# Mutating a nanobody against an Rhs protein

The target was the type IV secretion protein Rhs from Sorangium cellulosum, possibly just one domain of it. The site combined nonpolar side chains on β-strands with neighbouring loops rich in acidic residues. The binder was a 126-residue nanobody that approached through its CDR2 and CDR3 loops.

Target sequence: MCRTRPSIDIHGVYRYDVELALDDPASLRGREIWKSRATLVFVVNGEETAVHGMVAELSQAQQLGRSGVSLHFALVPRVWDMTRAPARGTFLNRTVPDIIAQKLQAAGFVEGDDFVLHLSREHQPRERLVQHDRSDFDFIQELCRSAGLSLSFAHGDGRDVLVISDISDTERAQGSRGP

Starting nanobody: QVQLVESGGGSVQAGGSLRLSCAASGNTSSIQAMGWFRQAPGKEREGVAALIIRFDLPYYADSVKGRFTVSLDNAKNTVYLQMNSLKPEDTALYYCAATTSKRLTKPNDPSQYNYWGQGTQVTVSA

Modelled complex:
């Protein structure tokens, strides 16, 4: 049995709180599910939709009145791991998109596969940008706000993909936004 | 190699609609994005609409947003440009373009596309 609850976490990324009821918790013990890649598949009227990400905030609880256990975890995008520790940096005469790409690449993300820059405007070099006492992801979000960039997620090829764009949500919604 | 063939151009009165098609053939599984560009006489080629195929991420030029829609039929390897509420200013030779690069960061930049169709004429009369 699996129950899910979608939300947006404090870092502004998608979060699916998942509860699994297990008859035998040992079936998952010894497996490294913490930070594992995972996919939730939703089936509505025979149509499948997938949300990809990684396992975070794993916990376990005994179910009341039952012999099994509940596993609780969050499914979050892989960039969530960049929220975990502060970092430092100074960036001189760099554009905001270039700094974002550098941070993502340093964290092991591959442009085109794991993140996409979707830009229609020219972005000017900034004289000085300083990261102090902020995680890499919080810094990226701050840079996005300062440069008019949106941050969103796409899902394909079994992975979550971070989309950084200066093309407005209204423009993206024109083609096929659903309810 | 990728080959692109446009169709669906023609003449229409202002306020009318046309649907352009661009059929891709050859190594189509390598295509990462497809776009539509246009060039009026005496003007530079400009980006109209584009689609990053894998993630269904569209782009529209300001002059066409709300009126034009780009879409893809994966089964036919064909991208469409639905053009509604056409204006005389939309008169141009329309080109389909494609790229196999995963690093398409500026969908309106023709230099980022490496395959091009021959063009199809769209004429909008007042």
């Amino acid at each position: 049995m699996c129950r899910t609850r979608p939300s947006i976490d404090i870092h502004g990324v998608y979060r699916y709180d998942v509860e699994l009821a297990l008859d035998d918790p040992a079936s998952l013990r010894g497996r490294e599910i913490w930070k594992s890649r995972a996919t939730l598949v939703f089936v509505v009227n025979g149509e499948e939709t997938a949300v990809h990400g990684m396992v975070a905030e794993l916990s376990q609880a005994q179910q009341l009145g039952r012999s099994g256990v509940s596993l609780h975890f969050a499914l979050v995008p892989r960039v969530w791991d960049m929220t975990r520790a502060p970092a430092r940096g100074t960036f001189l005469n760099r554009t905001v998109p270039d700094i974002i790409a550098q941070k993502l690449q340093a964290a092991g993300f591959v442009e085109g596969d794991d993140f996409v820059l979707h830009l229609s405007r020219e972005h000017q070099p900034r004289e000085r940008l300083v990261q102090h006492d902020r995680s890499d992801f919080d810094f990226i979000q701050e840079l996005c706000r300062s440069a008019g960039l949106s941050l969103s997620f796409a899902h394909g090829d079994g992975r979550d993909v971070l989309v950084i764009s200066d093309i407005s949500d209204t423009e993206r919604a024109q083609g096929s936004r659903g309810p | 190699q990728v080959q692109l063939v446009e169709s669906g151009g023609g003449s229409v009165q202002a306020g009318g609609s046309l649907r352009l098609s661009c059929a891709a053939s050859g190594n189509t599984s390598s295509i990462q994005a497809m776009g539509w560009f246009r060039q009026a006489p005496g003007k530079e080629r400009e980006g109209v609409a584009a689609l990053i195929i894998r993630f269904d991420l569209p782009y529209y030029a300001d002059s066409v947003k709300g009126r034009f829609t780009v879409s893809l039929d994966n089964a036919k390897n064909t991208v469409y440009l639905q053009m509604n509420s056409l204006k005389p200013e939309d008169t141009a030779l329309y080109y389909c373009a494609a790229t196999t690069s995963k690093r398409l960061t500026k969908p309106n930049d023709p230099s980022q596309y490496n395959y091009w169709g021959q063009g199809t004429q769209v004429t909008v009369s007042a």

All structures and binding effects here were computed, and would need confirming by experiment. Numbering runs sequentially along each chain, without an antibody numbering scheme. Every mutation was in the binder, and each variant was built on and compared with the best design so far, called the template.

## CDR2 and the target's strands

For the I52P, L57T and L104V variant, predicted affinity fell sharply relative to the template. Binder Leu57 had rested against target Val163, while binder Ile52 and Leu104 had only grazed the strand from Val116 to His118. The variant could not be placed reliably on the target. Threonine may have covered Val163 poorly, or proline may have distorted CDR2.

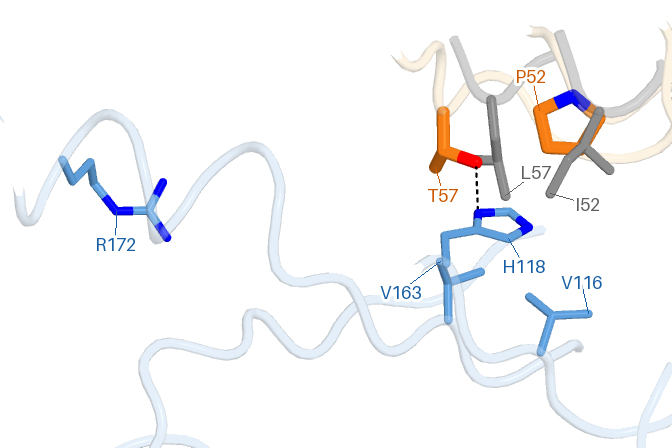
L57T and I52P near target Val116, His118 and Val163, with old side chains gray, new ones orange and target residues blue. These views use one predicted model apiece and draw its polar contacts as dashes; the description keeps to bonds found in a majority of the models.

Binding was evaluated for D56M, P58Y and K106P, which together were predicted to hurt it badly. Binder Asp56 had no regular partner, but Pro58 had lain against target Arg172, and Lys106 in CDR3 had formed a salt bridge with target Glu122. No dependable pose emerged. Proline at 106 offered neither a charge nor a backbone NH, which was one plausible cost.

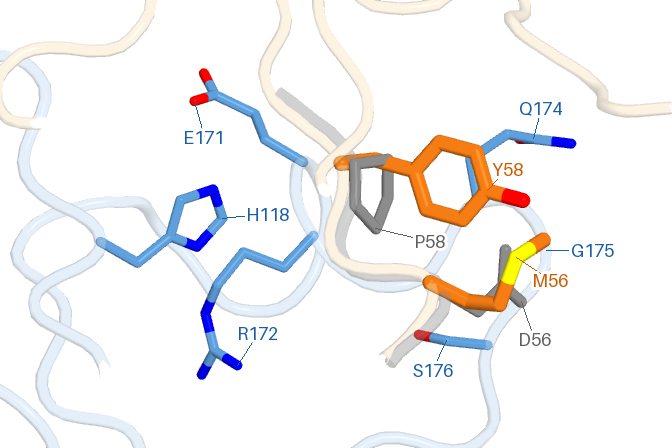
P58Y and D56M near target His118, Glu171 and Arg172.

## CDR3 and the acidic loop

K102T with N108D appeared to impair modelled binding severely. Binder Lys102 had touched target Gly112 and paired with Asp113, whereas Asn108 had merely brushed target Leu119 and Ser120. The new binding mode was uncertain. Removing a positive charge and adding a negative one probably suited this acidic surface poorly.

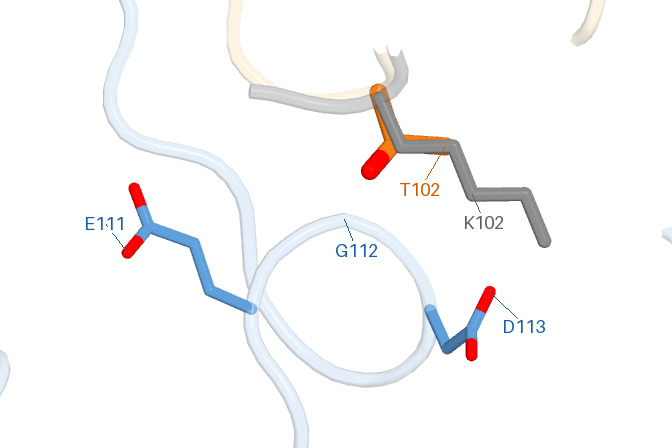
K102T, overlaid on the template's pose, beside target Glu111, Gly112 and Asp113.

Relative to the template, R103F and N108I made the nanobody a much poorer binder in the prediction. Binder Arg103 had lain along target Glu111 and formed a salt bridge with it, which phenylalanine could not do. Isoleucine also removed the polar amide at 108. With no credible pose, neither loss could be singled out.

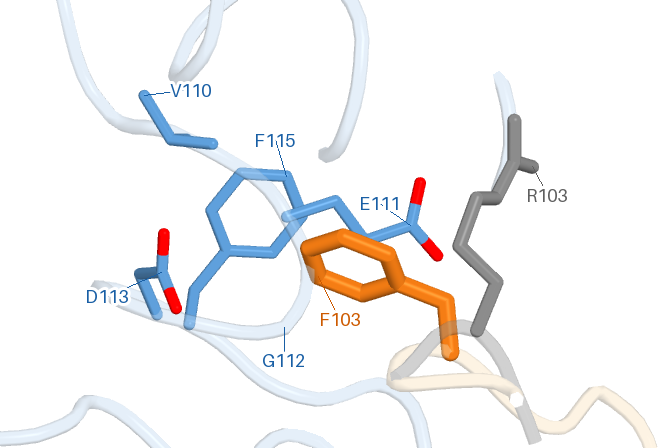
R103F, overlaid on the template's pose, near target Glu111, Asp113 and Phe115.

## Around His118, Ile167 and Val161

The Y59A and P107G variant was expected to bind more weakly than the template. Binder Tyr59 had leaned on target Ile167, and Pro107 on target His118. The variant's position was unresolved, but both mutations took away a ring, so reduced packing was a reasonable explanation. Glycine may also have loosened CDR3.

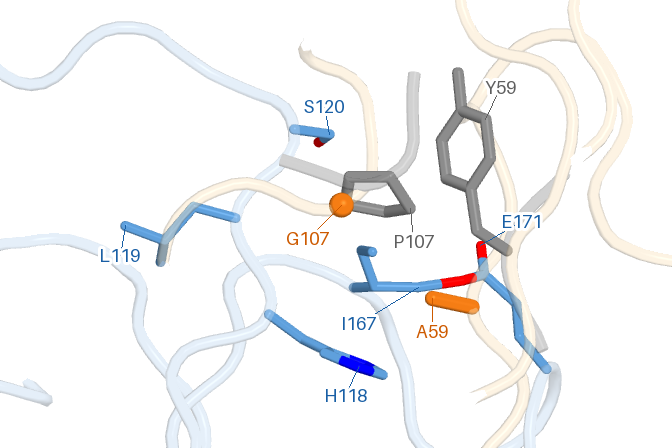
Y59A and P107G near target His118, Leu119 and Ile167.

For the R103L, L104D and P107E variant, computed affinity dropped steeply. Binder Arg103 could no longer pair with target Glu111, and acids replaced the nonpolar residues that had met target Leu117 and His118. No convincing complex formed in the model. As with K102T and N108D, a shift toward negative charge may have been unwelcome.

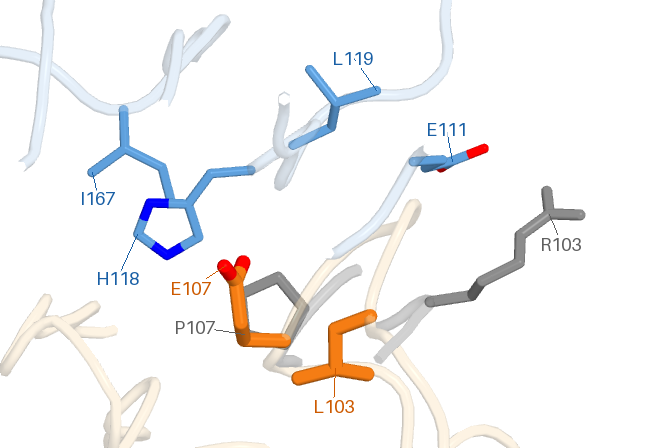
P107E and R103L, overlaid on the template's pose, near target Glu111, His118 and Ile167.

F55E and Y59N, assessed together, hurt predicted binding. Binder Phe55 had nestled against target Ala154, His155, Gly156 and Val161, while Tyr59 had covered Ile167. The variant lacked a trustworthy pose. Polar replacements probably served these patches less well than aromatic rings, since burying a carboxylate or amide means stripping away its water.

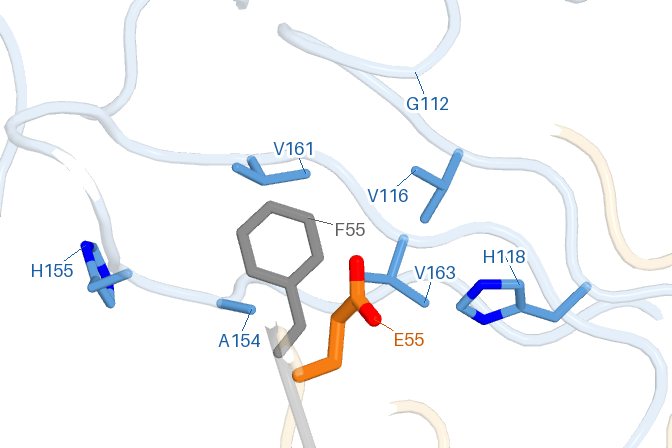
F55E near target Val116, Ala154, His155 and Val161.

F55R with N108F appeared to weaken computed binding greatly. Arginine replaced the binder ring beside target Val161, and a bulky ring replaced the light contact with target Leu119 and Ser120. The pose was again unclear. Variants with either charge at 55 had now lost, consistent with a preference for a nonpolar residue, although neither mutation was tested alone.

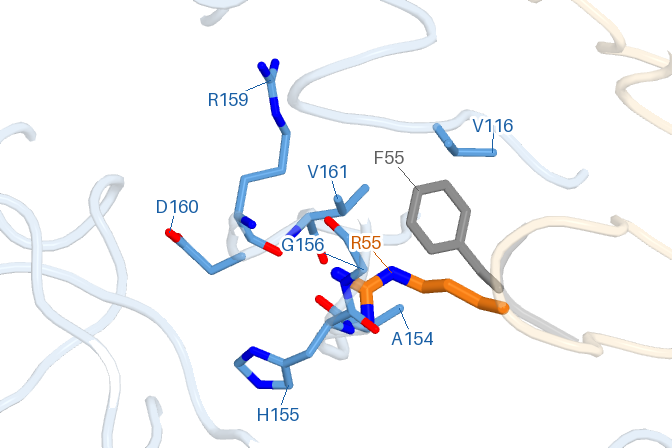
F55R, overlaid on the template's pose, near target Ala154, Arg159 and Val161.

Compared with the template, D56M and Y59L gave a poorer predicted binder. Binder Asp56 had no steady contact to lose, but leucine replaced the tyrosine on target Ile167, and no firm pose resulted. Hydrophobicity alone may not have replaced a broad, flat ring, though methionine at 56 could also have been responsible.

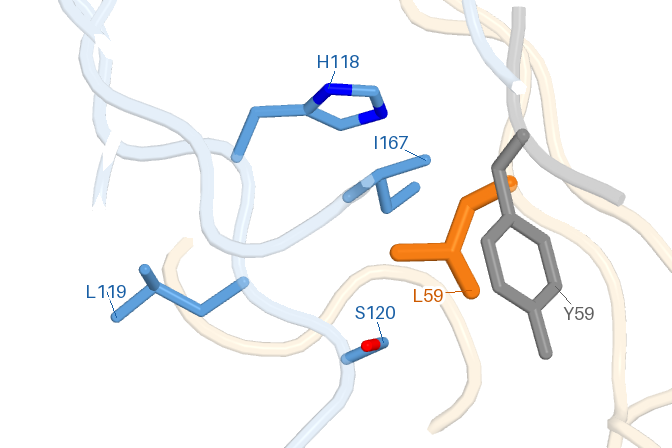
Y59L near target His118, Ser120 and Ile167.

One would have expected the P107M and N108V variant to bind less tightly than the template. Binder Pro107 had sat against target His118, with Asn108 just reaching Leu119 and Ser120. The new contacts could not be established. Every variant that replaced Asn108 had lost, hinting that its small amide mattered, but each carried another mutation too.

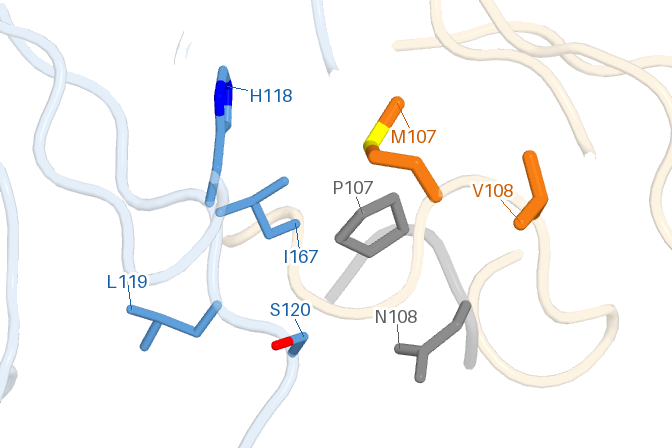
P107M and N108V near target His118, Leu119 and Ser120.

## From the acidic pair to the strand edge

For the R54I and L57F variant, predicted affinity fell a long way. Binder Arg54 had bridged target Asp113 and Asp157 and hydrogen-bonded to the backbone of Gly112. Isoleucine could do none of this, and phenylalanine may have crowded target Val163, where leucine had fitted. No reliable pose was found.

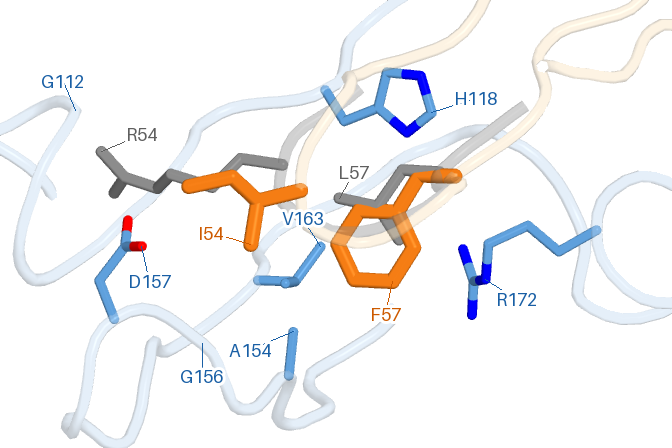
L57F and R54I, overlaid on the template's pose, near target Gly112, Asp157 and Val163.

Binding was computed for L104H with D109L, and the pair helped it. Binder Leu104 had only skimmed target Leu117, whereas His104 packed against Val116. Position 109 had no lasting target contact before or after. Nearby, binder Thr105 gained packing on target Leu119, and Lys106 formed a backbone hydrogen bond with it. CDR3 may have settled closer to the strand, or benefited from shedding a negative charge. This variant became the template.

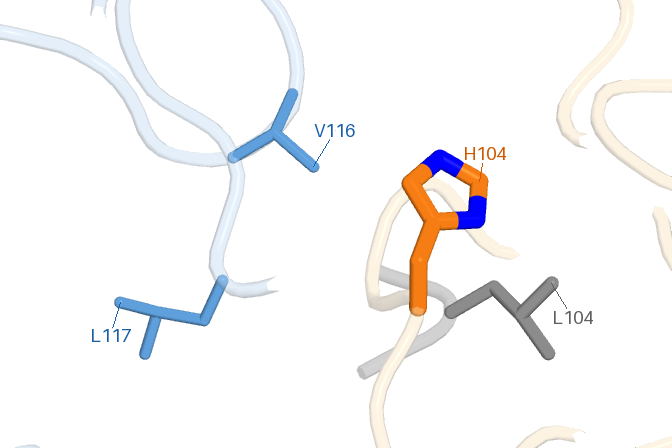
L104H beside target Val116 and Leu117.

I52R with D56G appeared to improve predicted binding further. Binder Ile52 had packed on target His118 in this template, while Arg52 hydrogen-bonded to the backbone of Leu117. Gly56 only brushed target Arg172, but its flexibility may have let CDR2 adjust. Binder Leu57 now packed on His118, the Pro58 backbone hydrogen-bonded to it, and Thr105 made a backbone bond with target Leu119.

These gains apparently outweighed losing the salt bridge from binder Arg103 to target Glu111, along with the packing of His104 on Val116 and Thr105 on Leu119. Both mutations were carried forward.

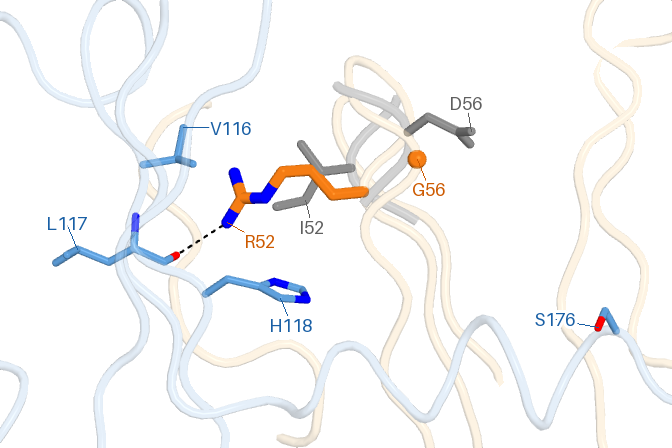
I52R and D56G near target Val116, Leu117, His118 and Ser176.

## His118 and the loops beside it

Relative to that template, Q32Y, P58T and P107M made the nanobody a better binder in the model. Binder Thr58 kept the backbone bond to target His118, added two hydrogen bonds to the backbone of Glu171 and packed on Ala173. Unlike proline, threonine had both a backbone NH and a hydroxyl to donate. Binder Met107 still packed on His118, no longer touched Ile167, and gained a backbone bond with target Leu119. Binder Arg52 also engaged His118, and Leu57 reached target Thr170.

Position 32, in CDR1, made no steady contact with either side chain. P107M had earlier lost alongside N108V, so its effect may have depended on the surrounding sequence. All three mutations entered the template.

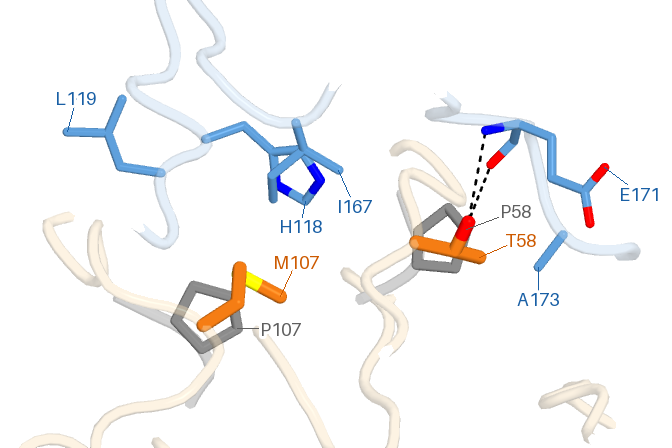
P58T and P107M near target His118, Leu119, Glu171 and Ala173.

The R52Q, R54Y and L57H variant was expected to bind far more weakly than the template. Binder Arg52 had engaged target Val116, Leu117 and His118, Arg54 had paired with Asp113 and Asp157, and Leu57 had touched His118, Val163 and Thr170. The variant had no well-defined pose. Losing two positive charges while making a packing residue polar probably undermined CDR2.

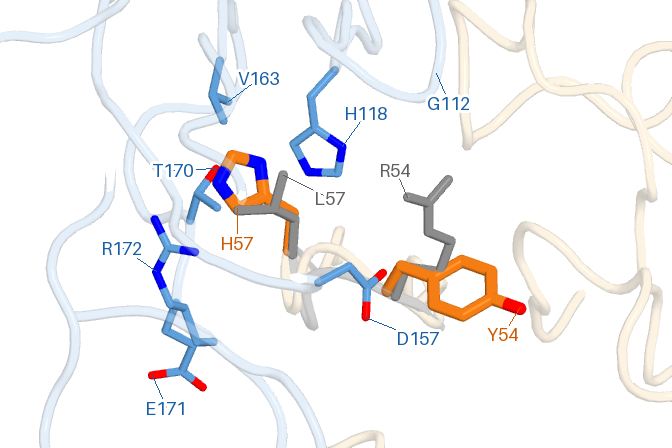
R54Y and L57H, overlaid on the template's pose, near target His118, Asp157 and Val163.

For the R52F, L57A and K106R variant, modelled affinity fell sharply, and the pose shifted. Binder Phe52 and Ala57 still touched target His118, but the hydrogen bonds from 52 and the packing of 57 on Val163 and Thr170 were gone. Binder Arg106 lay against target Leu119 and Glu122 without lysine's salt bridge, so keeping the charge had not preserved the pairing. Binder Arg54 also lost its bridge to Asp113, and Thr58 its bond to His118. New packing of binder Lys102 on target Gly112 evidently did not compensate.

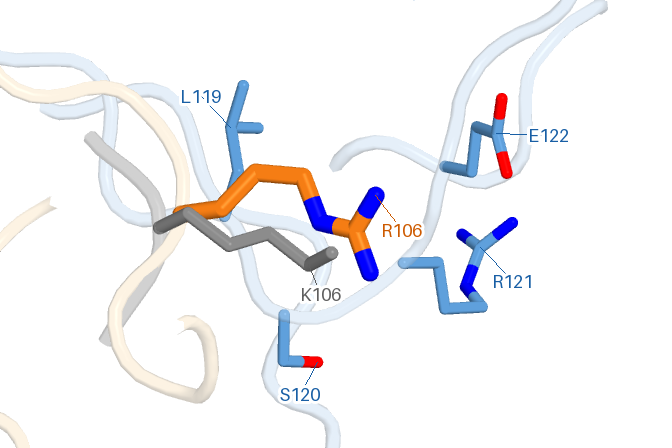
K106R near target Leu119, Ser120, Arg121 and Glu122.

## What this target wants

The best design carried Q32Y, I52R, D56G, P58T, L104H, P107M and D109L. It was predicted to bind far better than the starting nanobody, with a confidently modelled interface.

Final nanobody: QVQLVESGGGSVQAGGSLRLSCAASGNTSSIYAMGWFRQAPGKEREGVAALRIRFGLTYYADSVKGRFTVSLDNAKNTVYLQMNSLKPEDTALYYCAATTSKRHTKMNLPSQYNYWGQGTQVTVSA

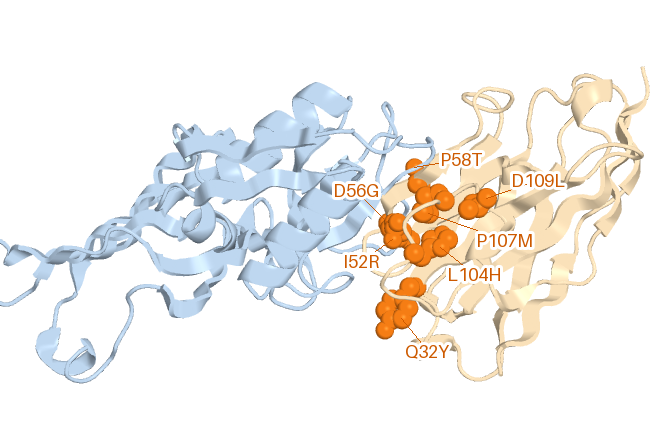
The final complex, with the target pale blue, the binder pale orange and side chains that differ from the start as orange spheres.

Since no mutation was tested alone, the preferences at individual positions remained inferences. The predictions favored positive binder side chains facing the target's acids: Arg54 at Asp113 and Asp157, despite nearby Arg159, Lys102 at Asp113, and Lys106 at Glu122. Binder Arg103 ended up simply packing on Glu111.

They also favored well-fitted nonpolar cover, with binder Phe55 on target Val116 and Val161, Leu57 on His118, Val163 and Thr170, and Tyr59 on Ser120 and Ile167. Hydrogen bonds to the target's backbone completed the interface: binder Arg52 to Leu117, Thr105 and Met107 to Leu119, Asn108 to Ser120, Thr58 to Glu171, and the flexible Gly56 to Ala173.

The predictions argued against adding acids at the interface, removing the basic residues, charging position 55, or replacing Leu57, Tyr59 or Asn108. They favored keeping those contacts while adding hydrogen bonds on and around target His118.